# Engineering a minibinder against a response regulatory domain

The target was a response regulatory domain-containing protein from Burkholderiaceae.

Target sequence: MDVLVVEDNDVVADSLAFLLDCYGHRTTLVEDGESALSLLGCRAFELVLLDENLPGIKGSAVARSIVNTPFADRPFIVSMTGDSDDGGLTRLFDVCLQKPFSLEALLQVIEDAQGCGDASTLLAA

Starting binder sequence: MPVSEEERREFLARAKRDEYFLDGEGYDPNDPEDRERAEREMRRAERASPEERRRFRELKARLSQEEKREVLEEMLRDWRRAARERRRRRAA

All structures and binding effects described here were predicted by computation, and none was measured experimentally.

## Helix 1 and the margins of the interface

The first mutant carried Glu19Ala in binder helix 1, where the glutamate had only grazed target Leu19. Predicted binding was improved over the starting design, and this mutant became the baseline. Ala19 lay at the edge of target Ser15, while binder Phe21 gained contact with target Lys99, binder Arg53 met target Val11, and binder Gly24 formed a backbone hydrogen bond with target Phe101. Removing a charge beside a nonpolar patch may have let the binder settle more closely.

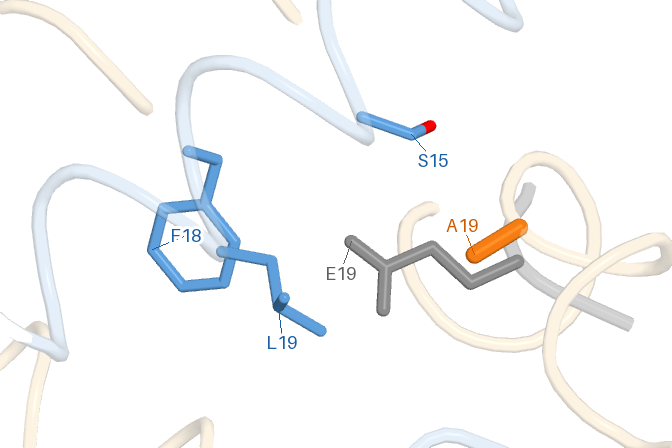
Glu19Ala, with the old side chain in gray, the new one in orange, and target Ser15, Phe18 and Leu19 in blue. Each close-up shows one of several predicted models, with close polar atoms joined by dashes; the text goes by what most predictions agree on, which may be fewer bonds.

Leu22Ile, Phe56Ala and Lys68Glu altered helices 1, 3 and 4 together. Leu22 had rested on target Phe101 and Phe56 on target Asp14, while Lys68 lay against target Phe18 and formed a salt bridge with target Asp21. The predicted effect was strongly negative. No reliable binding arrangement emerged, so the cause was uncertain, although lost packing and an acid facing target Asp21 were plausible contributors.

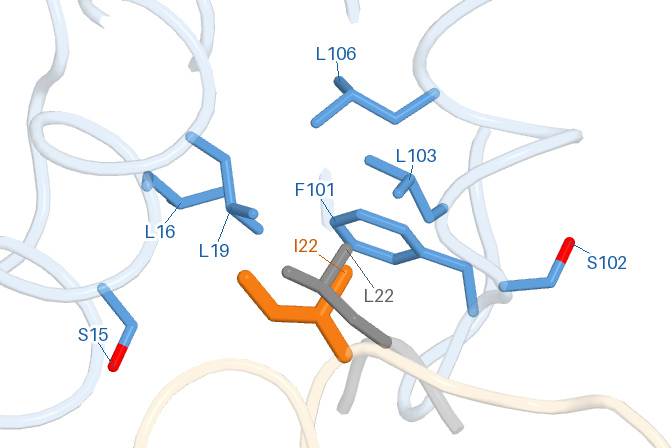
Leu22Ile near target Leu19, Phe101, Leu103 and Leu106.

Leu63Glu changed a binder loop residue that had no consistent contact with the target. Predicted binding was greatly reduced, and again the complex could not be modelled with confidence. Direct contacts offered no explanation, but the leucine may have supported the binder's own fold.

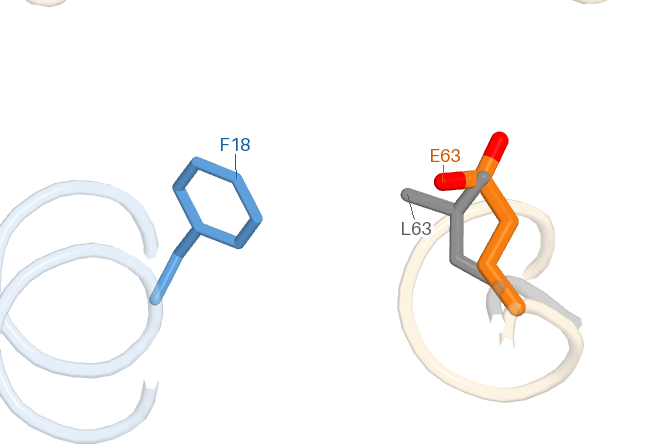
Leu63Glu near target Phe18, with the mutant superimposed on the earlier design's pose.

Asp23Ile and Gly24Leu lay in the loop after helix 1. Asp23 had brushed target Pro100 and Phe101, and Gly24 had bonded to the latter's backbone. The pair was predicted to be roughly neutral and was not kept. Ile23 made no lasting contact, whereas Leu24 covered target Pro100. This packing perhaps offset the loss of the backbone bonds from binder positions 21 and 24 to target Phe101.

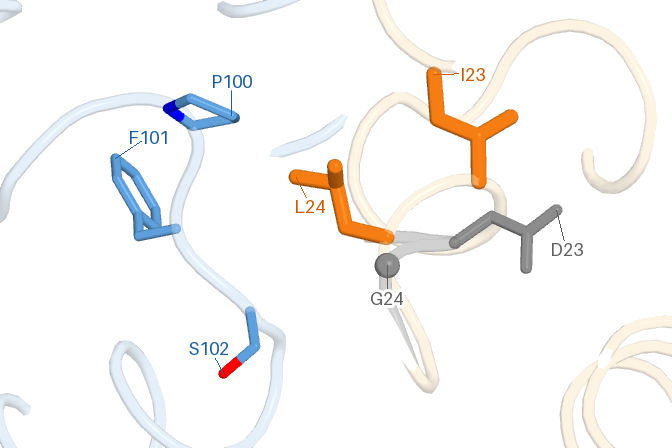
Gly24Leu and Asp23Ile near target Pro100, Phe101 and Ser102, with the old binder superimposed on the new pose.

In helix 4, Met75Ala shortened a side chain that just reached target Phe18. The edit was predicted to impair binding. Ala75 lost that contact, and the distant binder Phe21 came away from target Ser15 and Leu16. The methionine may therefore have helped position the binder's helices.

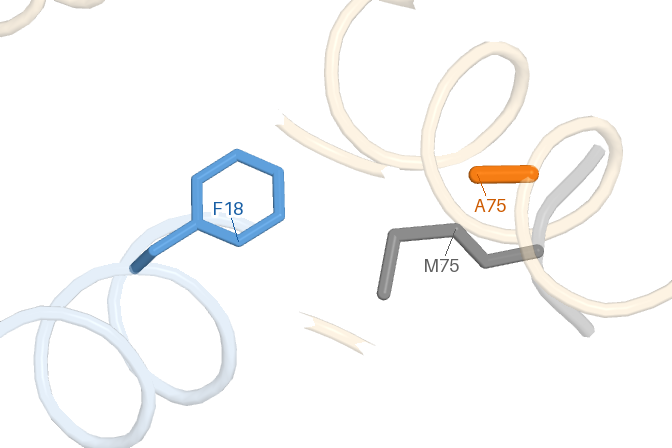
Met75Ala near target Phe18.

Met42Arg in helix 2 and Ala48Ser in the following loop replaced residues without steady target contacts. Their predicted effect was positive, and both entered the baseline. Arg42 stayed off the target and Ser48 skimmed target Val11, while binder Arg57 gained a salt bridge with target Asp10. Extra positive charge may have suited this acidic target, but neither edit was tested alone.

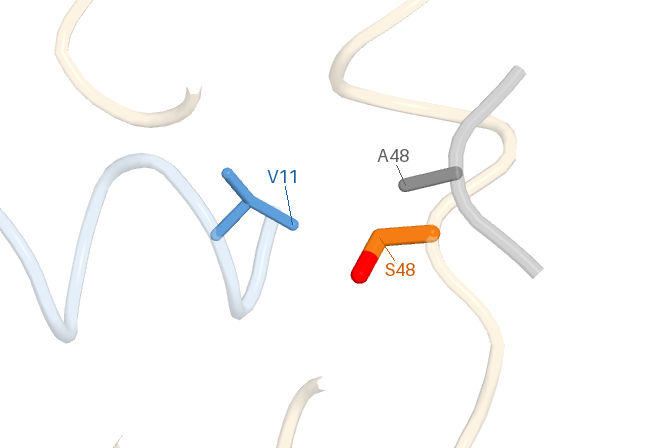
Ala48Ser near target Val11.

## Helix 1 and the surface from target Val11 to Phe18

Phe21Pro replaced a helix 1 ring that contacted target Val12, Ser15, Leu16, Lys99 and Phe101. It was predicted to be deleterious. Pro21 retained the backbone bond to target Phe101 but no longer reached target Ser15 or Leu16. The compact proline probably left part of this pocket unfilled.

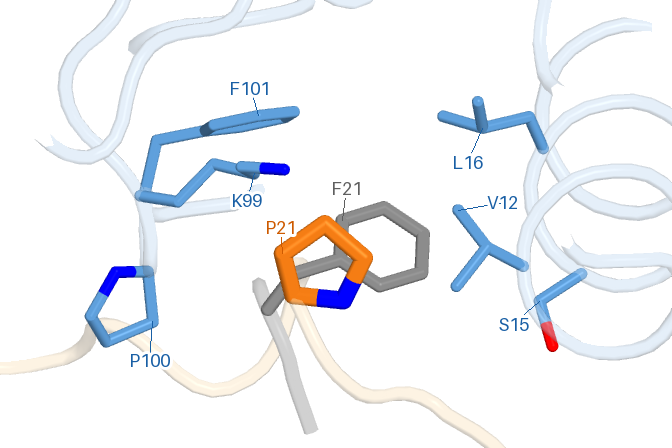
Phe21Pro among target Val12, Ser15, Leu16, Lys99 and Phe101.

The next mutant combined Asp18Asn and Tyr20Trp with Phe21Pro. In the baseline, Asp18 touched target Val11, Tyr20 touched target Val12, and Phe21 filled its pocket. Predicted binding was reduced. The Asn18 backbone hydrogen-bonded to target Ser15 and Trp20 lay on target Lys99 and Pro100, but Pro21 again missed target Ser15 and Leu16. The added contacts apparently could not replace those of the phenyl ring.

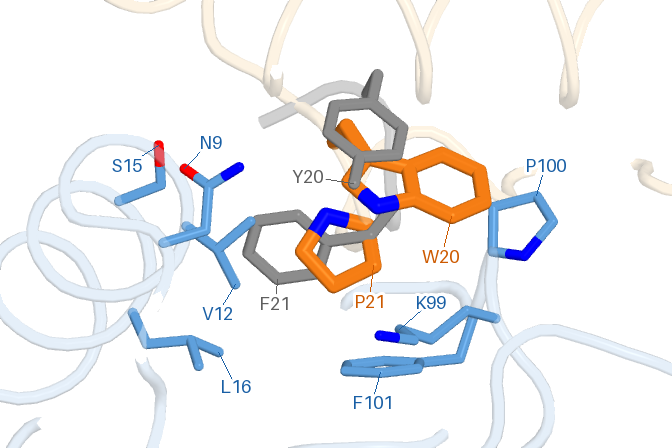
Phe21Pro and Tyr20Trp near target Val12, Ser15, Leu16, Lys99 and Pro100.

Ala15Leu and Asp18Asn in helix 1 came with the loop edit Ser49Thr. Of the old residues, only Asp18 had a steady partner, target Val11. This combination was predicted to improve binding, and all three edits were carried forward. Leu15 reached target Phe18, Asn18 kept its partner and bonded through its backbone to target Ser15, and Thr49 remained uninvolved. Covering the aromatic ring and removing a negative charge were both plausible benefits, although their shares could not be separated.

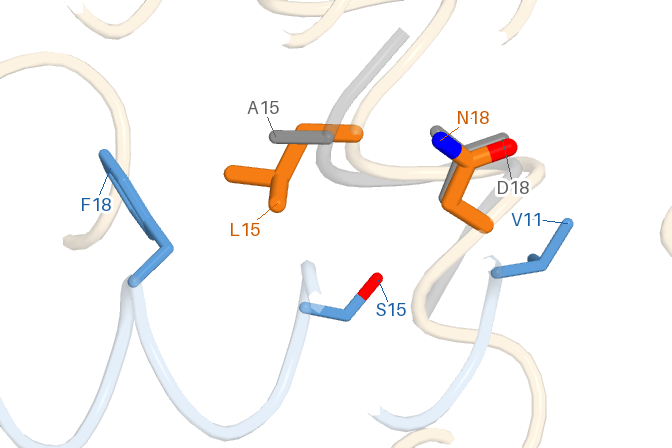
Asp18Asn and Ala15Leu near target Val11, Ser15 and Phe18.

## Helices 3 and 4 and their surroundings

Lys60Met changed a helix 3 residue that leaned on target Phe18 and hydrogen-bonded to the backbone of target Asp14. Predicted binding was essentially unchanged, so the baseline kept lysine. Met60 preserved the packing without the hydrogen bond, suggesting that the long nonpolar portion of the side chain was sufficient here.

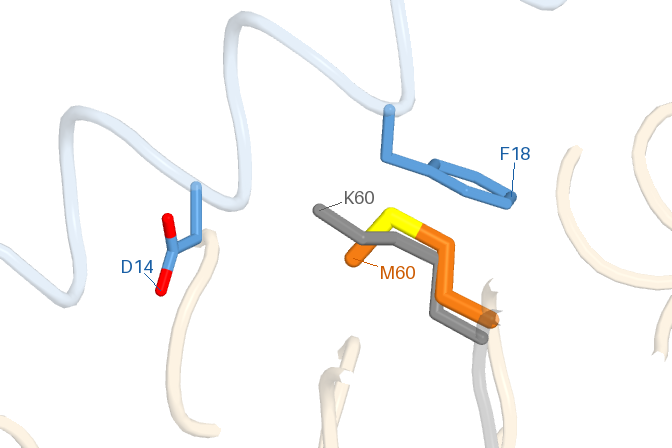
Lys60Met beside target Asp14 and Phe18.

Tyr27Gln, Ala45Ile and Leu72Ile were made together. Loop residue Tyr27 had covered target Pro100, Ala45 in helix 2 had grazed target Val11, and Leu72 in helix 4 had contacted target Leu19, Cys22, Tyr23 and Leu103. The predicted effect was negative. Gln27 stayed on the proline, Ile45 met target Val12, and Ile72 exchanged target Leu103 for Phe18. Helix 1 lost some contacts with target Val12 and Ser15, suggesting a shifted fit that could not be traced to one edit.

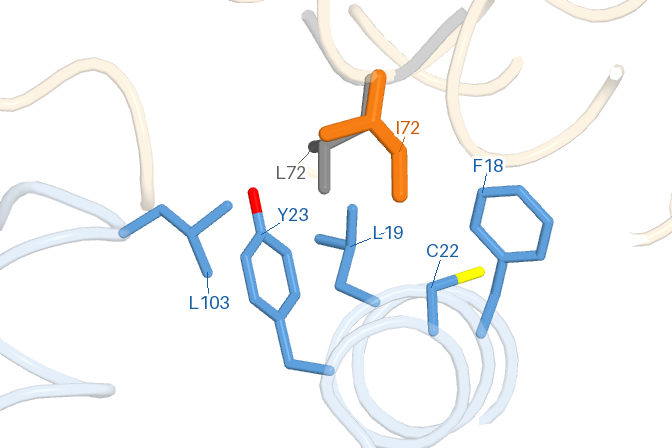
Leu72Ile among target Phe18, Leu19, Cys22, Tyr23 and Leu103.

Arg53Glu, Phe56Leu and Lys60Gly all fell in helix 3. Arg53 had formed a salt bridge with target Asp10 and touched target Val11, Phe56 had adjoined target Asp14, and Lys60 had spanned target Asp14 and Phe18. Together they were predicted to impair binding. Glu53 still touched the valine but lost the salt bridge and sat near target Asp14, while Leu56 and Gly60 made no steady contacts. Charge repulsion and lost packing probably both contributed.

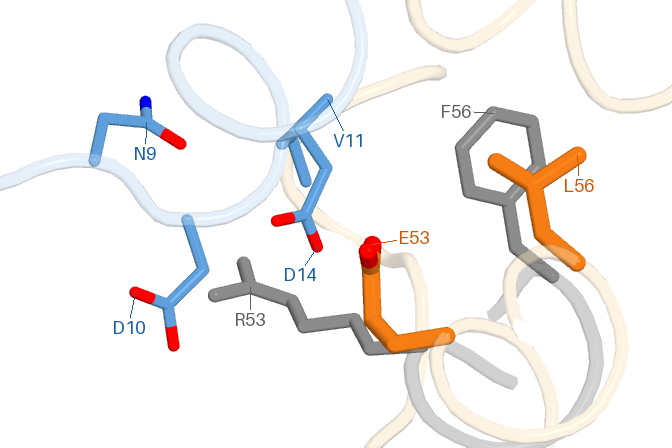
Arg53Glu and Phe56Leu near target Asp10, Val11 and Asp14.

## The target surface from Lys99 to Leu103

Phe21Leu and Gly24Glu replaced the pocket-filling ring and the loop glycine bonded to target Phe101. This mutant was predicted to be strongly deleterious. Leu21 fell short of target Ser15 and Leu16, and Glu24 lost the backbone bond, only brushing target Ser102 and Leu103. A salt bridge between binder Arg80 and target Glu104 also disappeared. An underfilled pocket and an added acid may have compounded each other.

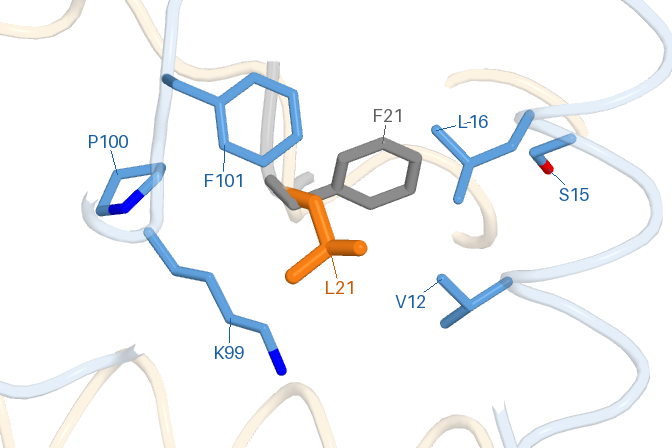
Phe21Leu among target Val12, Ser15, Leu16, Lys99 and Phe101.

Tyr20Trp was then tested alone, enlarging the helix 1 residue that rested on target Val12. The predicted effect was about neutral, and tyrosine was retained. Trp20 moved onto target Lys99 and Pro100, while binder Asn18 lost its bond to target Ser15. One set of contacts seemed to substitute for the other.

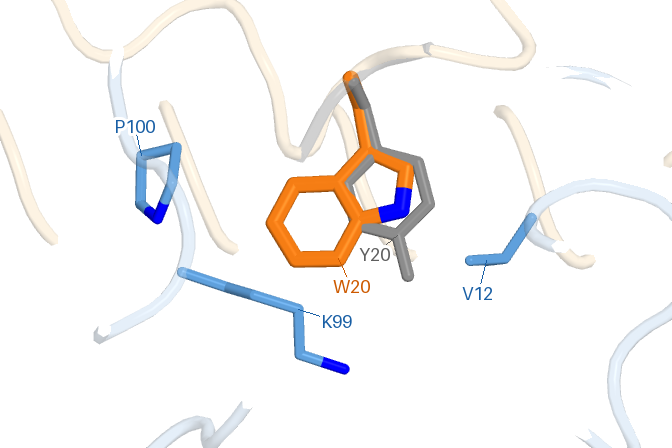
Tyr20Trp near target Val12, Lys99 and Pro100.

Tyr27Lys exchanged the aromatic loop residue lying on target Pro100 for a flexible, charged one. Predicted binding was reduced. Lys27 still touched the proline, but several helix 1 contacts were rearranged. Aromatic rings pack well against proline, and a lysine chain probably offered a poorer surface.

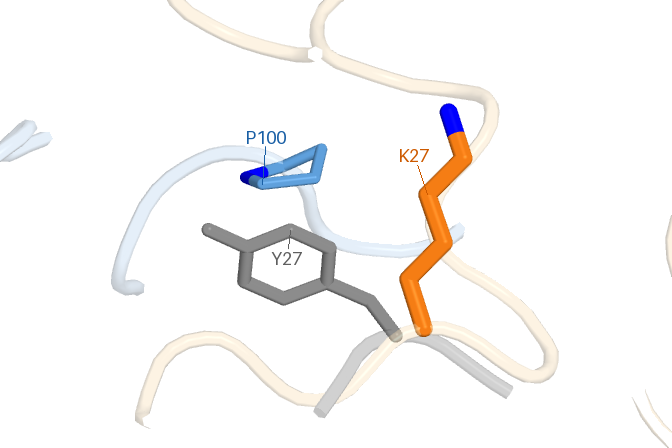
Tyr27Lys beside target Pro100.

Phe21Ile, Arg57Glu and Leu76His affected three helices. Phe21 had occupied its pocket, Arg57 had formed salt bridges with target Asp10 and Asp14, and Leu76 had contacted target Leu103. The predicted effect was negative. Ile21 missed target Ser15 and Leu16, Glu57 disengaged, and His76 made only glancing contact. Binder Arg14 took up salt bridges with both aspartates, apparently without making up for the combined losses.

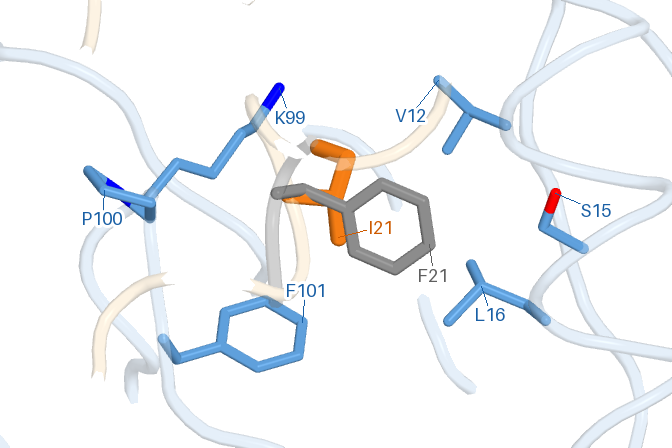
Phe21Ile among target Val12, Ser15, Leu16, Lys99 and Phe101.

Met1Gly changed the binder's first residue, which had no steady target partner, and Leu76Ala trimmed the helix 4 side chain against target Leu103. The pair was predicted to be beneficial and joined the baseline. Gly1 remained free and Ala76 scarcely reached the leucine. Binder Leu72 gained target Phe18, although some contacts with target Asp14 and Ser15 were lost. These changes did not clearly explain the gain, but a smaller residue may have eased the fit of helix 4.

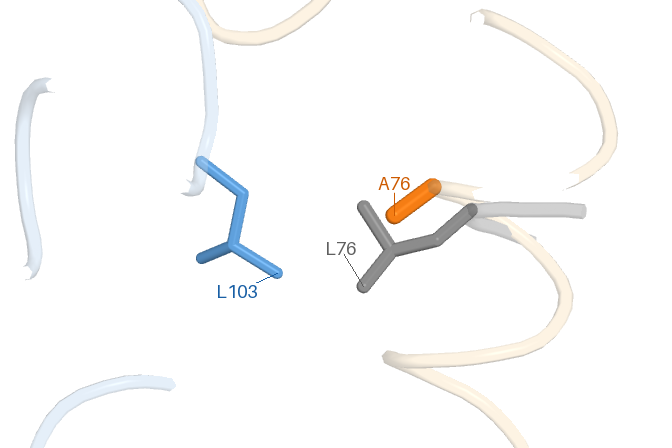
Leu76Ala near target Leu103.

Tyr27Gln, now on its own, replaced the loop's ring over target Pro100. It was predicted to impair binding and was not adopted. Gln27 hardly touched the proline, although contacts with target Asp14 and Ser15 returned elsewhere. As with lysine, the likely cost was the loss of a broad aromatic face.

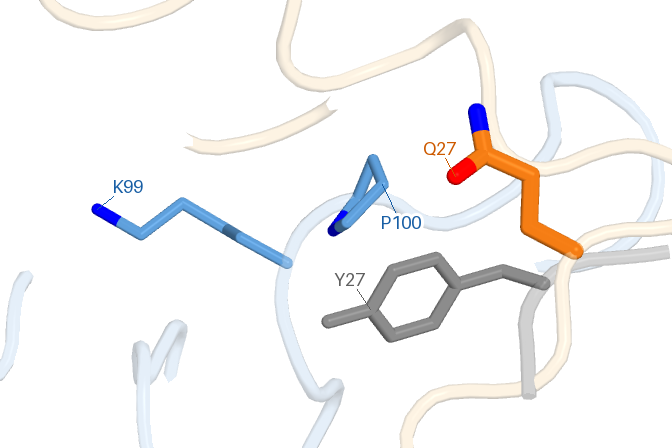
Tyr27Gln near target Lys99 and Pro100.

## The interface as a whole

The best design carried Met1Gly, Ala15Leu, Asp18Asn, Glu19Ala, Met42Arg, Ala48Ser, Ser49Thr and Leu76Ala. Its predicted binding was greatly improved over the start, and its interface was modelled with confidence.

Final binder sequence: GPVSEEERREFLARLKRNAYFLDGEGYDPNDPEDRERAERERRRAERSTPEERRRFRELKARLSQEEKREVLEEMARDWRRAARERRRRRAA

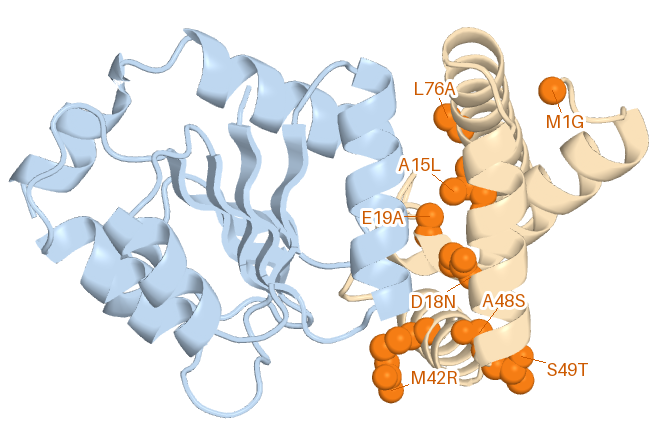
The final complex, with the target in pale blue, the binder in pale orange, and side chains that differ from the start as orange spheres.

The predictions favored two aromatic anchors on the binder: Phe21 in the pocket formed by target Val12, Ser15, Leu16, Lys99 and Phe101, and Tyr27 on target Pro100. In the best model, nonpolar binder residues Phe11, Leu15, Leu22 and Leu72 covered the patch around target Phe18 and Leu19, helped by a long side chain at position 60. Basic binder residues Arg53, Arg57 and Lys68 paired with target Asp10, Asp14 and Asp21, respectively, although they were changed only in combined mutants.

The predictions also favored alanine at binder position 19, accommodated it at 76, and supported keeping Leu63 and Met75 despite their scant target contact. They disfavored smaller side chains at 21, lysine or glutamine at 27, and every mutant that introduced a glutamate into the binder of this acidic target.